Q: How does a binder cover a surface where carboxylates, which are costly to strip of water, lie among hydrophobic side chains? That is the problem at this site on the FAD-binding domain of VuuB, the ferric vulnibactin reductase of Vibrio vulnificus.

The target is: VYPMLLDFVRKETISKNLLRVTLTGEDLIGFPEDQNGSHIKVFFPNQASGILQLPVREGDNVIWPEHKPVPRAYSVRQYRAAVNELDIDFVTHGEETPGGGWALKADIGSQIGLIGPAGPDPLI

The starting nanobody is: QLQLVESGGGLVQAGGSMRLSCAASRNGDFGFIGWHRQAPGKQRELVAKIVVGRELYADSVKGRFTISRDNTKNTVYLQMNSLKVEDTAVYYCAAKLRGELPEYWGQGTQVTVSS

A model of the two together, with the target as the first chain:
């Protein structure tokens, strides 16, 4: 399984500590429908460098990049195939967290990696 | 391997217009293609890109800049109107081929907006 590279489109404040981020990208084309609540793993930019690089699976090995991403578990909020958009809800607790912090700072140009929706097997 | 060559930069007065071109060295189905810029002393920032047929623009350029693509010439354009001094930067073309990991970057073209 190979991480998808997704681009930020927009975000919406749902409640005080909950941001909904909408993402798109070529790798998202064909994402399964009816996956609300399904488990995904999100790769955030390296916190020291701010650079996003994604791991590559080569046979049984995972090749990790120089700027290691920060993986965190999330759930699919909604995928809209007609417009190729994926929503993820982020619980936010200040700007220093890898996921919530990323979501608070996200703007056009921001990117994440994504694996899923997950089966029972570990993802990269 | 993909090469990207920018052209069209130069000196322009504030309020003016300029069109940048990015020629790609091979015909390809792009995952994305677009423009970033780096002003002196600042980090490189996205200006505009095309992702799966969707145009994304930085807030600072919305309504003033237009990205477009001519698939027959493997060329992407950035039409820049109502230019401001703060648009002064080196503009880089960047692209990723669909289904491939590497991102490719051009050498950049200088845009200088004088008051």
């Amino acid at each position: 399984v190979y991480p998808m590279l997704l681009d930020f489109v927009r975000k919406e404040t749902i409640s005080k500590n909950l941001l909904r981020v909408t993402l798109t990208g070529e790798d998202l084309i064909g994402f399964p429908e009816d996956q609300n609540g399904s488990h995904i793993k999100v790769f955030f930019p390296n916190q020291a460098s701010g650079i996003l690089q994604l791991p590559v699976r080569e046979g049984d090995n995972v090749i990790w990049p120089e700027h290691k991403p920060v993986p965190r578990a999330y759930s699919v909020r909604q995928y809209r195939a007609a417009v190729n958009e994926l929503d993820i809800d982020f619980v936010t607790h200040g700007e220093e967290t890898p996921g919530g912090g990323w979501a608070l700072k996200a703007d056009i140009g921001s990117q994440i990696g994504l694996i899923g929706p997950a089966g029972p097997d570990p993802l990269i | 391997q993909l090469q990207l060559v920018e052209s069209g930069g130069g000196l322009v007065q504030a309020g003016g217009s300029m069109r940048l071109s990015c020629a790609a060295s091979r015909n390809g189905d792009f995952g994305f293609i677009g423009w970033h810029r780096q002003a002196p002393g600042k980090q490189r920032e996205l200006v505009a890109k095309i992702v799966v047929g969707r145009e994304l623009y930085a807030d600072s350029v919305k309504g003033r800049f237009t990205i477009s693509r001519d698939n027959t010439k493997n060329t992407v354009y950035l039409q820049m109107n109502s230019l401001k001094v703060e648009d002064t930067a080196v503009y880089y073309c960047a692209a990723k081929l669909r289904g491939e990991l590497p991102e490719y970057w051009g050498q950049g073209t200088q845009v200088t907006v004088s008051s």

A: Comparing variants offers clues. Each is built on the incumbent, the best design so far, and judged against it. All structures and outcomes here are computed predictions, plausible but unmeasured. Swaps are always in the binder, and numbering is sequential along each chain, following no antibody scheme.

Q: In CDR1, F30 grazes target E26, while K49 in CDR2 forms a salt bridge with target D7. How do F30M and K49L look for binding?

A: Poor; predicted binding deteriorates. No reliable pose emerges. Leucine cannot keep the salt bridge, a plausible cost, though F30M may contribute.

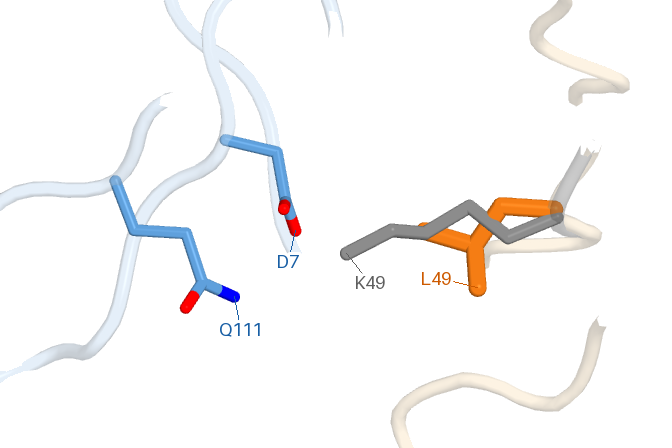
K49L is overlaid on the incumbent's pose near target D7 and Q111, with the old side chain gray, the new one orange and target residues blue. Dashes in these pictures mark polar contacts in a single prediction; the text follows the consensus of the predictions, so the two can differ.

Q: In CDR3, R98 rests against target E26, and L101 against target Y2 and V56. Rate R98Y with L101W as positive, negative or null for affinity.

A: Negative, most likely. The binder's modelled placement becomes uncertain. Two bulky rings may be hard for this loop to accommodate together.

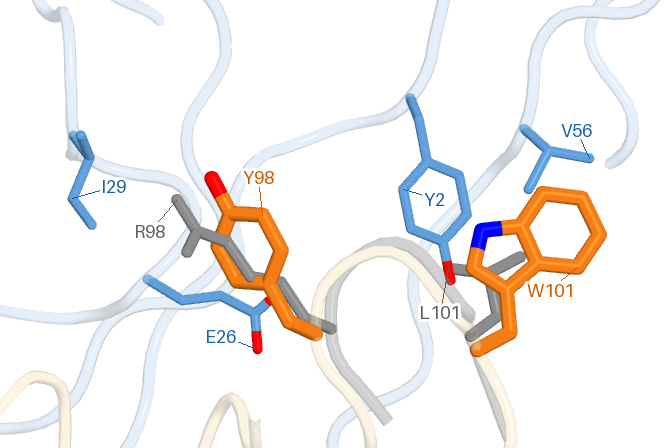
R98Y and L101W are shown with target Y2, E26, I29 and V56.

Q: CDR2's R54 pairs with target E85 and hydrogen-bonds to the backbone of target V83, though near the target's positive R10. CDR3's E103 has no steady contact. Following R54Y and E103S, how does the binder compare?

A: It is predicted to bind worse than the incumbent, with no dependable pose. Losing arginine's attraction to the carboxylate may outweigh any relief from repulsion.

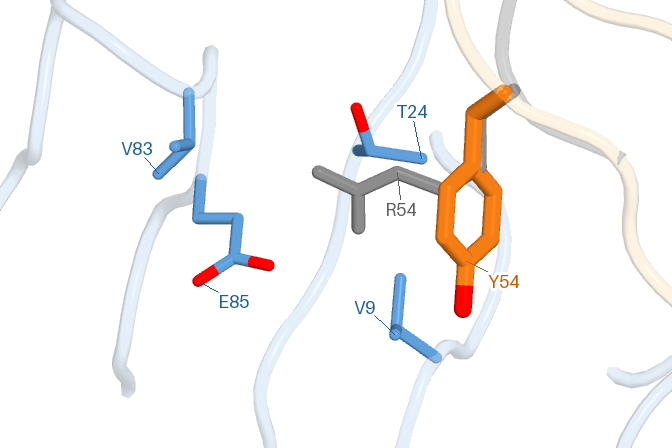
R54Y is overlaid on the incumbent's pose near target V83 and E85.

Q: CDR1's G31 brushes target E26, and CDR2's V51 sits against target G25. With G31H and V51H, would the complex be more or less stable?

A: Less stable, the model suggests. The arrangement is unresolved, but histidines may crowd places where small residues allow a close approach.

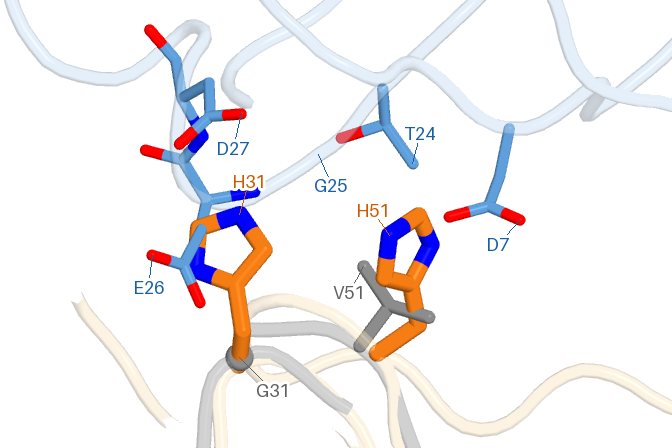
V51H and G31H are overlaid on the incumbent's pose near target G25, E26 and D27.

Q: Binder G31 and R98 both meet target E26, the glycine only faintly. Do G31K and R98Y leave affinity intact?

A: No, predicted affinity drops, and no clear pose remains. Both variants containing R98Y lose, which casts suspicion on it without isolating it.

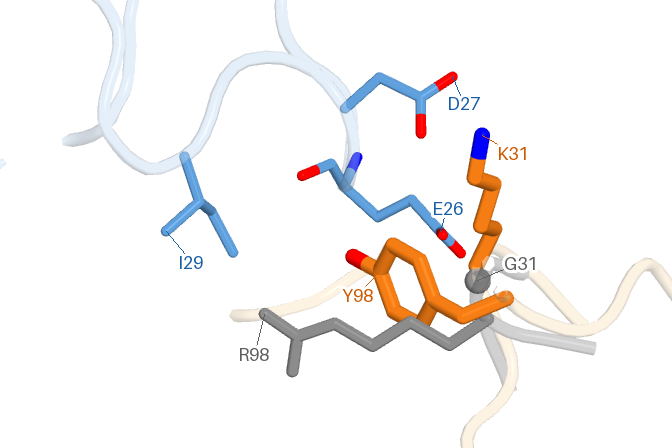
R98Y and G31K are overlaid on the incumbent's pose near target E26, D27 and I29.

Q: CDR2's Y57 skims target I108, and the backbone of CDR3's G99 hydrogen-bonds to target E26. Are Y57D and G99A worth it?

A: Probably not; binding is predicted to fall. The pose is uncertain. The loop may need glycine's flexibility, or the added acid may suit this surface poorly.

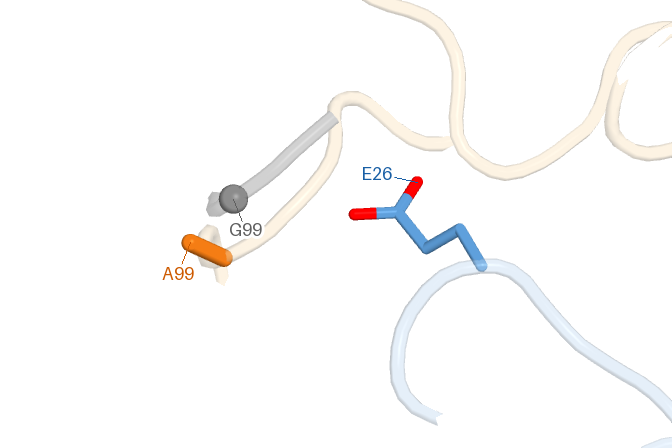
G99A is overlaid on the incumbent's pose near target E26.

Q: Binder R54 engages target V83 and E85, while binder L101 touches target Y2 and V56. How do R54L and L101F look?

A: Poor; modelled binding deteriorates, without a trustworthy pose. Leucine offers neither arginine's charge nor its hydrogen bonds, a possible cause, although phenylalanine's share is unknown.

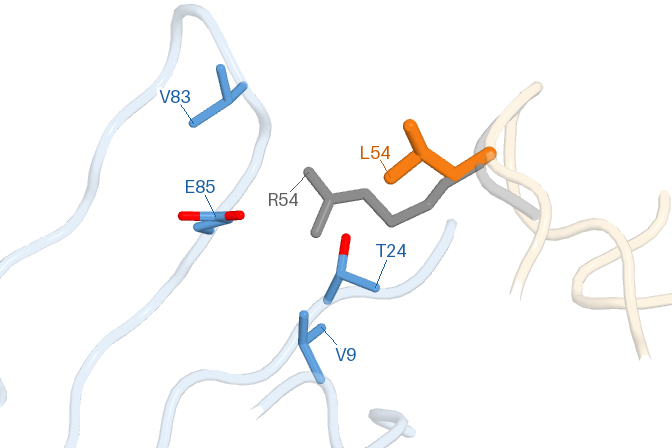
R54L is overlaid on the incumbent's pose near target V83 and E85.

Q: CDR1's F32 hardly reaches target Q111, and CDR3's K96 forms a salt bridge with target E26. How would you rate F32S with K96R for affinity?

A: Strongly positive, most likely, and this becomes the incumbent. Binder R96 pairs with target D27 instead, while the serine has no steady contact. Arginine's longer reach and forked tip may suit that aspartate, though removing the phenylalanine could also help.

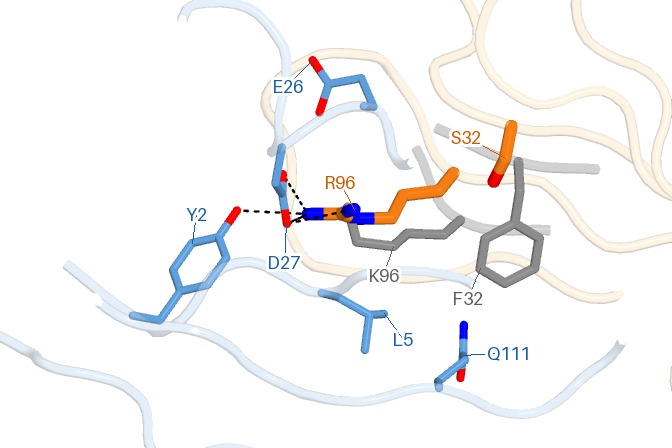
K96R and F32S are shown with target E26, D27 and Q111.

Q: Binder R98 leans on target E26, and binder E103 has no lasting partner. Following R98K and E103L, how does binding compare?

A: It is predicted to be far worse than the incumbent's. Yet the lysine adds a salt bridge to target E26, and binder V52 and R96 gain packing against target G25 and L5, respectively. These contacts do not explain the loss.

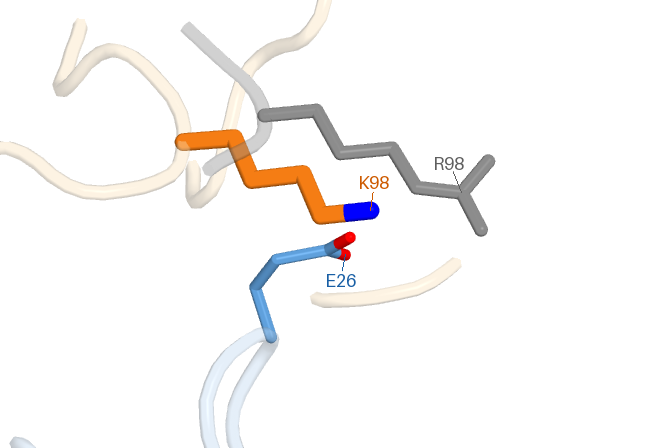
R98K is shown with target E26.

Q: CDR2's L56 lightly touches target D7 and F8, and binder R96 pairs with target D27. Would L56E and R96E make the complex more or less stable?

A: Far less stable, by prediction, with no settled pose. Both swaps put negative charge near target aspartates, so repulsion is a reasonable inference.

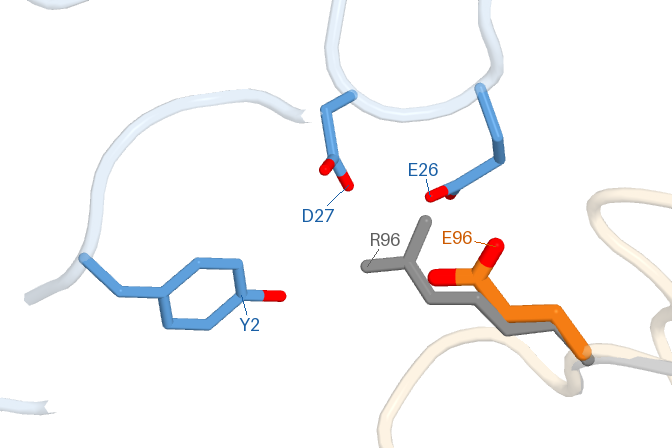
R96E is overlaid on the incumbent's pose near target E26 and D27.

Q: Binder Y57 grazes target I108, and binder R96 bridges to target D27. Does affinity survive Y57H and R96L?

A: No, expected affinity drops sharply. The model cannot place the binder reliably. Leucine cannot pair with the aspartate, so merely removing the charge may be costly.

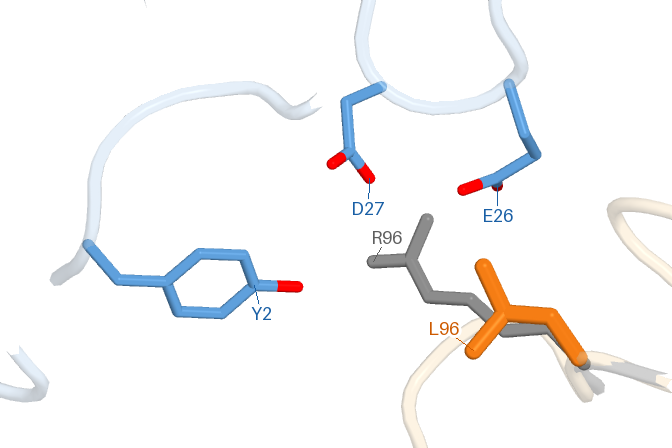
R96L is overlaid on the incumbent's pose near target E26 and D27.

Q: In the incumbent, R98 lies against target E26 and L101 against target Y2. Are R98H and L101W worth making?

A: Not for binding; little change is expected, and the incumbent stays. Histidine touches and hydrogen-bonds to target E26, while tryptophan settles against target L5. The new contacts may simply offset the old.

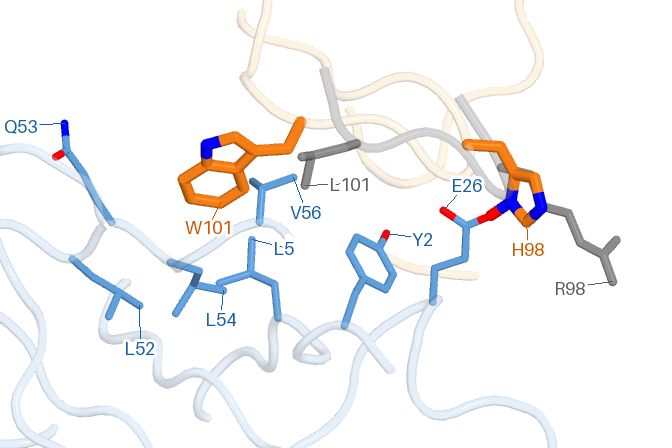
L101W and R98H are shown with target Y2, L5 and E26.

Q: Starting from those same contacts with target E26 and Y2, how do R98K and L101Y look?

A: Promising: predicted binding improves, and both swaps carry forward. Lysine stays against target E26. Tyrosine nestles against target L54 and V56 and hydrogen-bonds to the backbone of target P3, while binder R96 gains contact with target L5. A ring with a hydroxyl may suit this patch. Since R98K is tolerated here, E103L looks the likelier culprit in their joint loss.

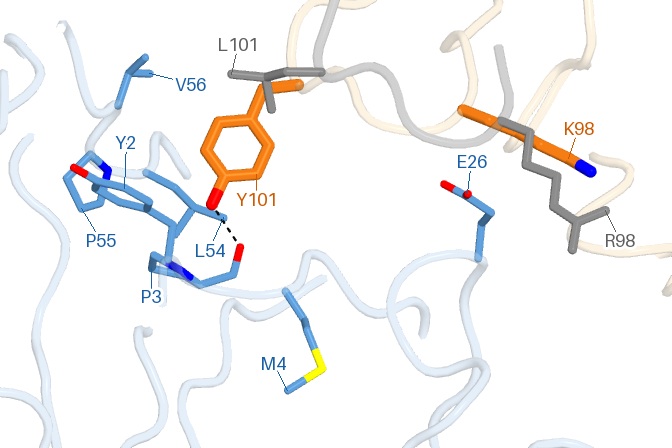
L101Y and R98K are shown with target P3, E26, L54 and V56.

Q: Binder G31 only brushes target E26, and CDR3's E100 has no steady contact. Are G31A and E100Q positive, negative or null for affinity?

A: Positive, most likely, making this the incumbent. Alanine rests against target E26, binder Y101 gains contact with target L5, and glutamine finds no regular partner. A methyl may fill a small gap, and removing a negative charge may ease the approach to the target's acids.

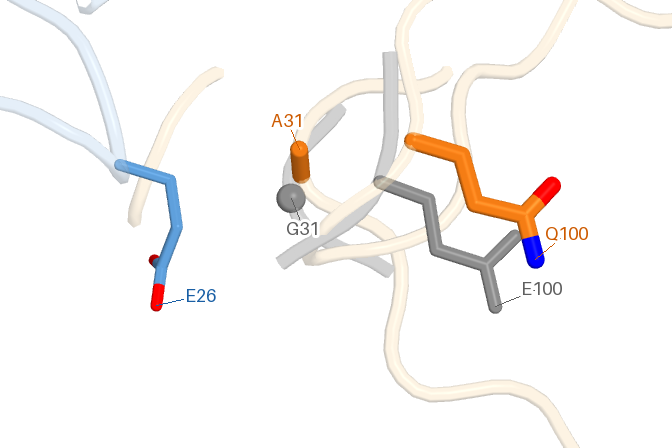
G31A and E100Q are shown with target E26.

Q: Binder V51 sits against target G25, and binder G99 now skims target V1. Following V51D and G99L, how does the binder compare?

A: It binds far worse than the incumbent in the model, with no convincing pose. Aspartate may be expensive to bury, and leucine may distort the loop.

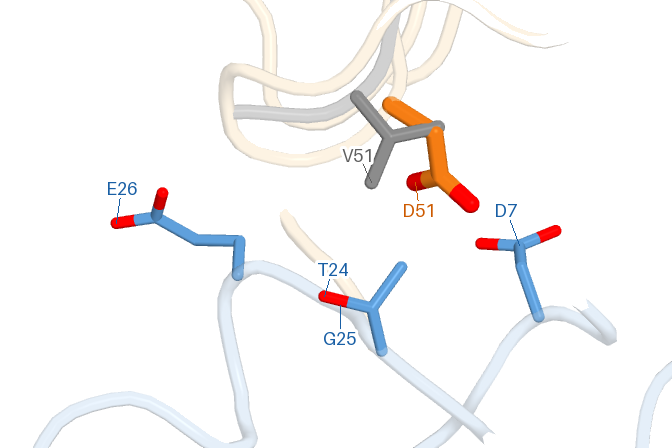
V51D is overlaid on the incumbent's pose near target D7, G25 and E26.

Q: CDR2's A58 hardly meets target I108, while binder R96 contacts target L5 and pairs with target D27. With A58F and R96K, is the complex more or less stable?

A: Much less stable, as computed. Lysine keeps the contact with target L5 but lacks the salt bridge, and phenylalanine only grazes target D107 and I108. Binder Y101 loses its hydrogen bond and its packing against target V1 and L5. Charge alone seems insufficient at binder position 96, where arginine may also position the loop.

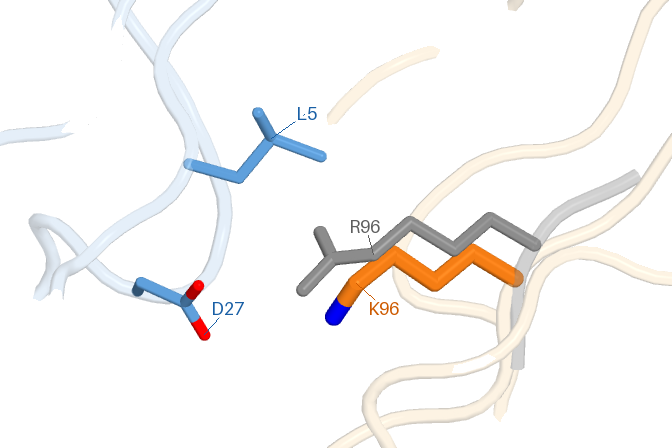
R96K is shown with target L5 and D27.

Q: Binder K49 pairs with target D7, and binder R54 holds target E85 and V83. Do K49Y and R54Q leave affinity intact?

A: No, computed affinity drops. Tyrosine touches and hydrogen-bonds to target D7, glutamine hydrogen-bonds to target T24, and binder Y101 loses contact with target V1. Neutral hydrogen bonds apparently fail to replace the salt bridges.

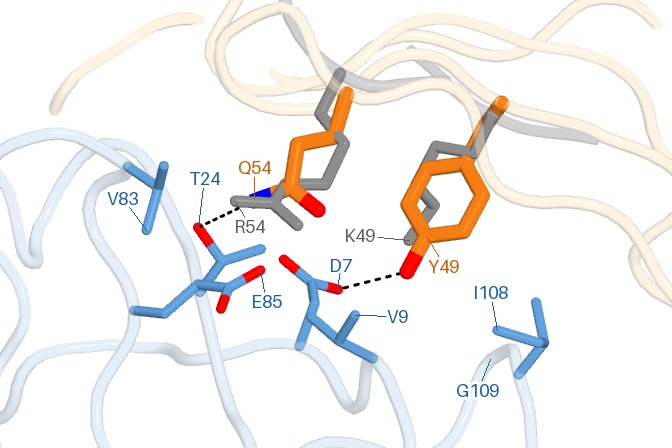
R54Q and K49Y are shown with target D7, T24, V83 and E85.

Q: Binder L56 now rests on target I108, and binder G99 lightly touches target V1. Are L56V and G99I worth it?

A: Probably not; binding is predicted to fall steeply, and the pose is unresolved. Every variant replacing this glycine loses, suggesting a need for flexibility or space, though the shorter valine could also sacrifice packing.

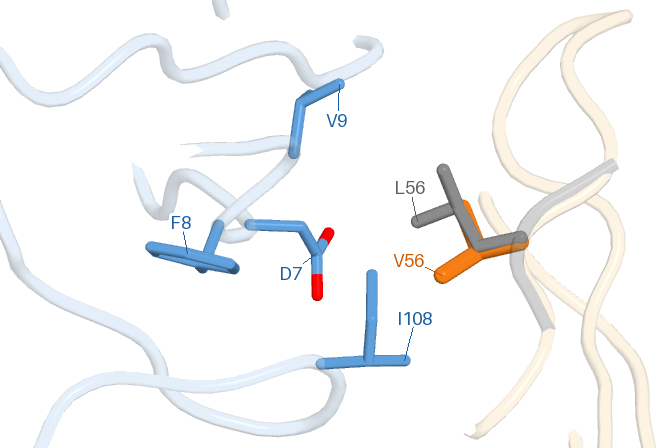
L56V is overlaid on the incumbent's pose near target D7, F8 and I108.

Q: Binder A31 contacts target E26, and binder R96 engages target L5 and D27. How do A31Y and R96M look?

A: Poor; predicted binding deteriorates greatly. Tyrosine lies against target L5, D7 and E26, hydrogen-bonding to that aspartate and the leucine's backbone, but methionine merely brushes target L5. Binder V51 loses target G25, and binder Y101 gains target Q53 while losing target V1 and its hydrogen bond to target P3. The additions seemingly cannot repay these losses and the missing salt bridge.

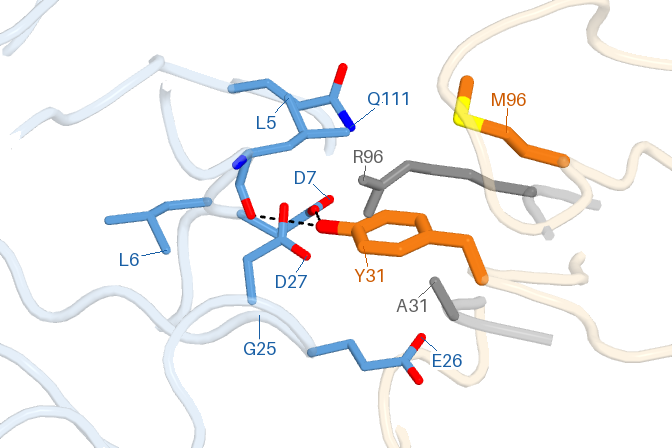
A31Y and R96M are shown with target L5, D7, E26 and D27.

Q: Which design ranks highest overall?

A: The one carrying G31A, F32S, K96R, R98K, E100Q and L101Y. It is predicted to bind far better than the start, with a confidently modelled interface.

Its sequence is: QLQLVESGGGLVQAGGSMRLSCAASRNGDFASIGWHRQAPGKQRELVAKIVVGRELYADSVKGRFTISRDNTKNTVYLQMNSLKVEDTAVYYCAARLKGQYPEYWGQGTQVTVSS

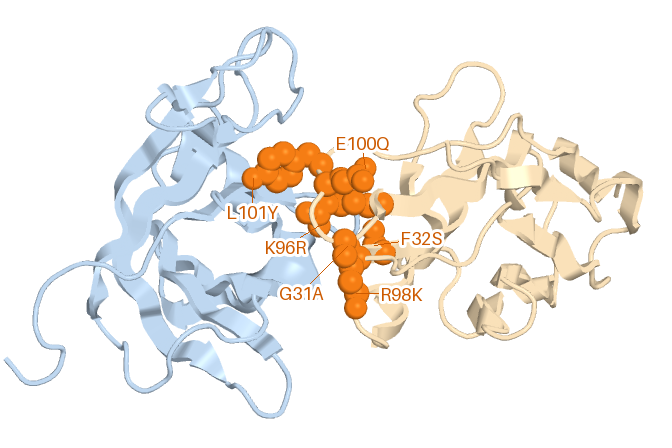
The whole final complex shows the target in pale blue and the binder in pale orange, with side chains that differ from the start as orange spheres.

Q: What does this target want from a binder?

A: The predictions favor well-placed positive charges facing its acids. The clearest case is arginine at binder position 96, reaching target D27. Binder K49, R54 and K98 pair with target D7, E85 and E26, respectively.

Around those charges, they favor close packing: binder Y101 against the target's N-terminal stretch, L54 and V56, with a hydrogen bond to its P3 backbone; compact binder residues A31, V51 and V52 around target G25 and E26; and binder L46, in the framework, and L56 against target I108.

They argue against replacing binder R96, even with lysine, neutralizing the CDR2 salt bridges, or adding acids to the binding face. Keeping binder G99 and E103 also looks prudent, though contacts do not explain the latter. Because the swaps come in pairs, each preference for a single residue remains an inference.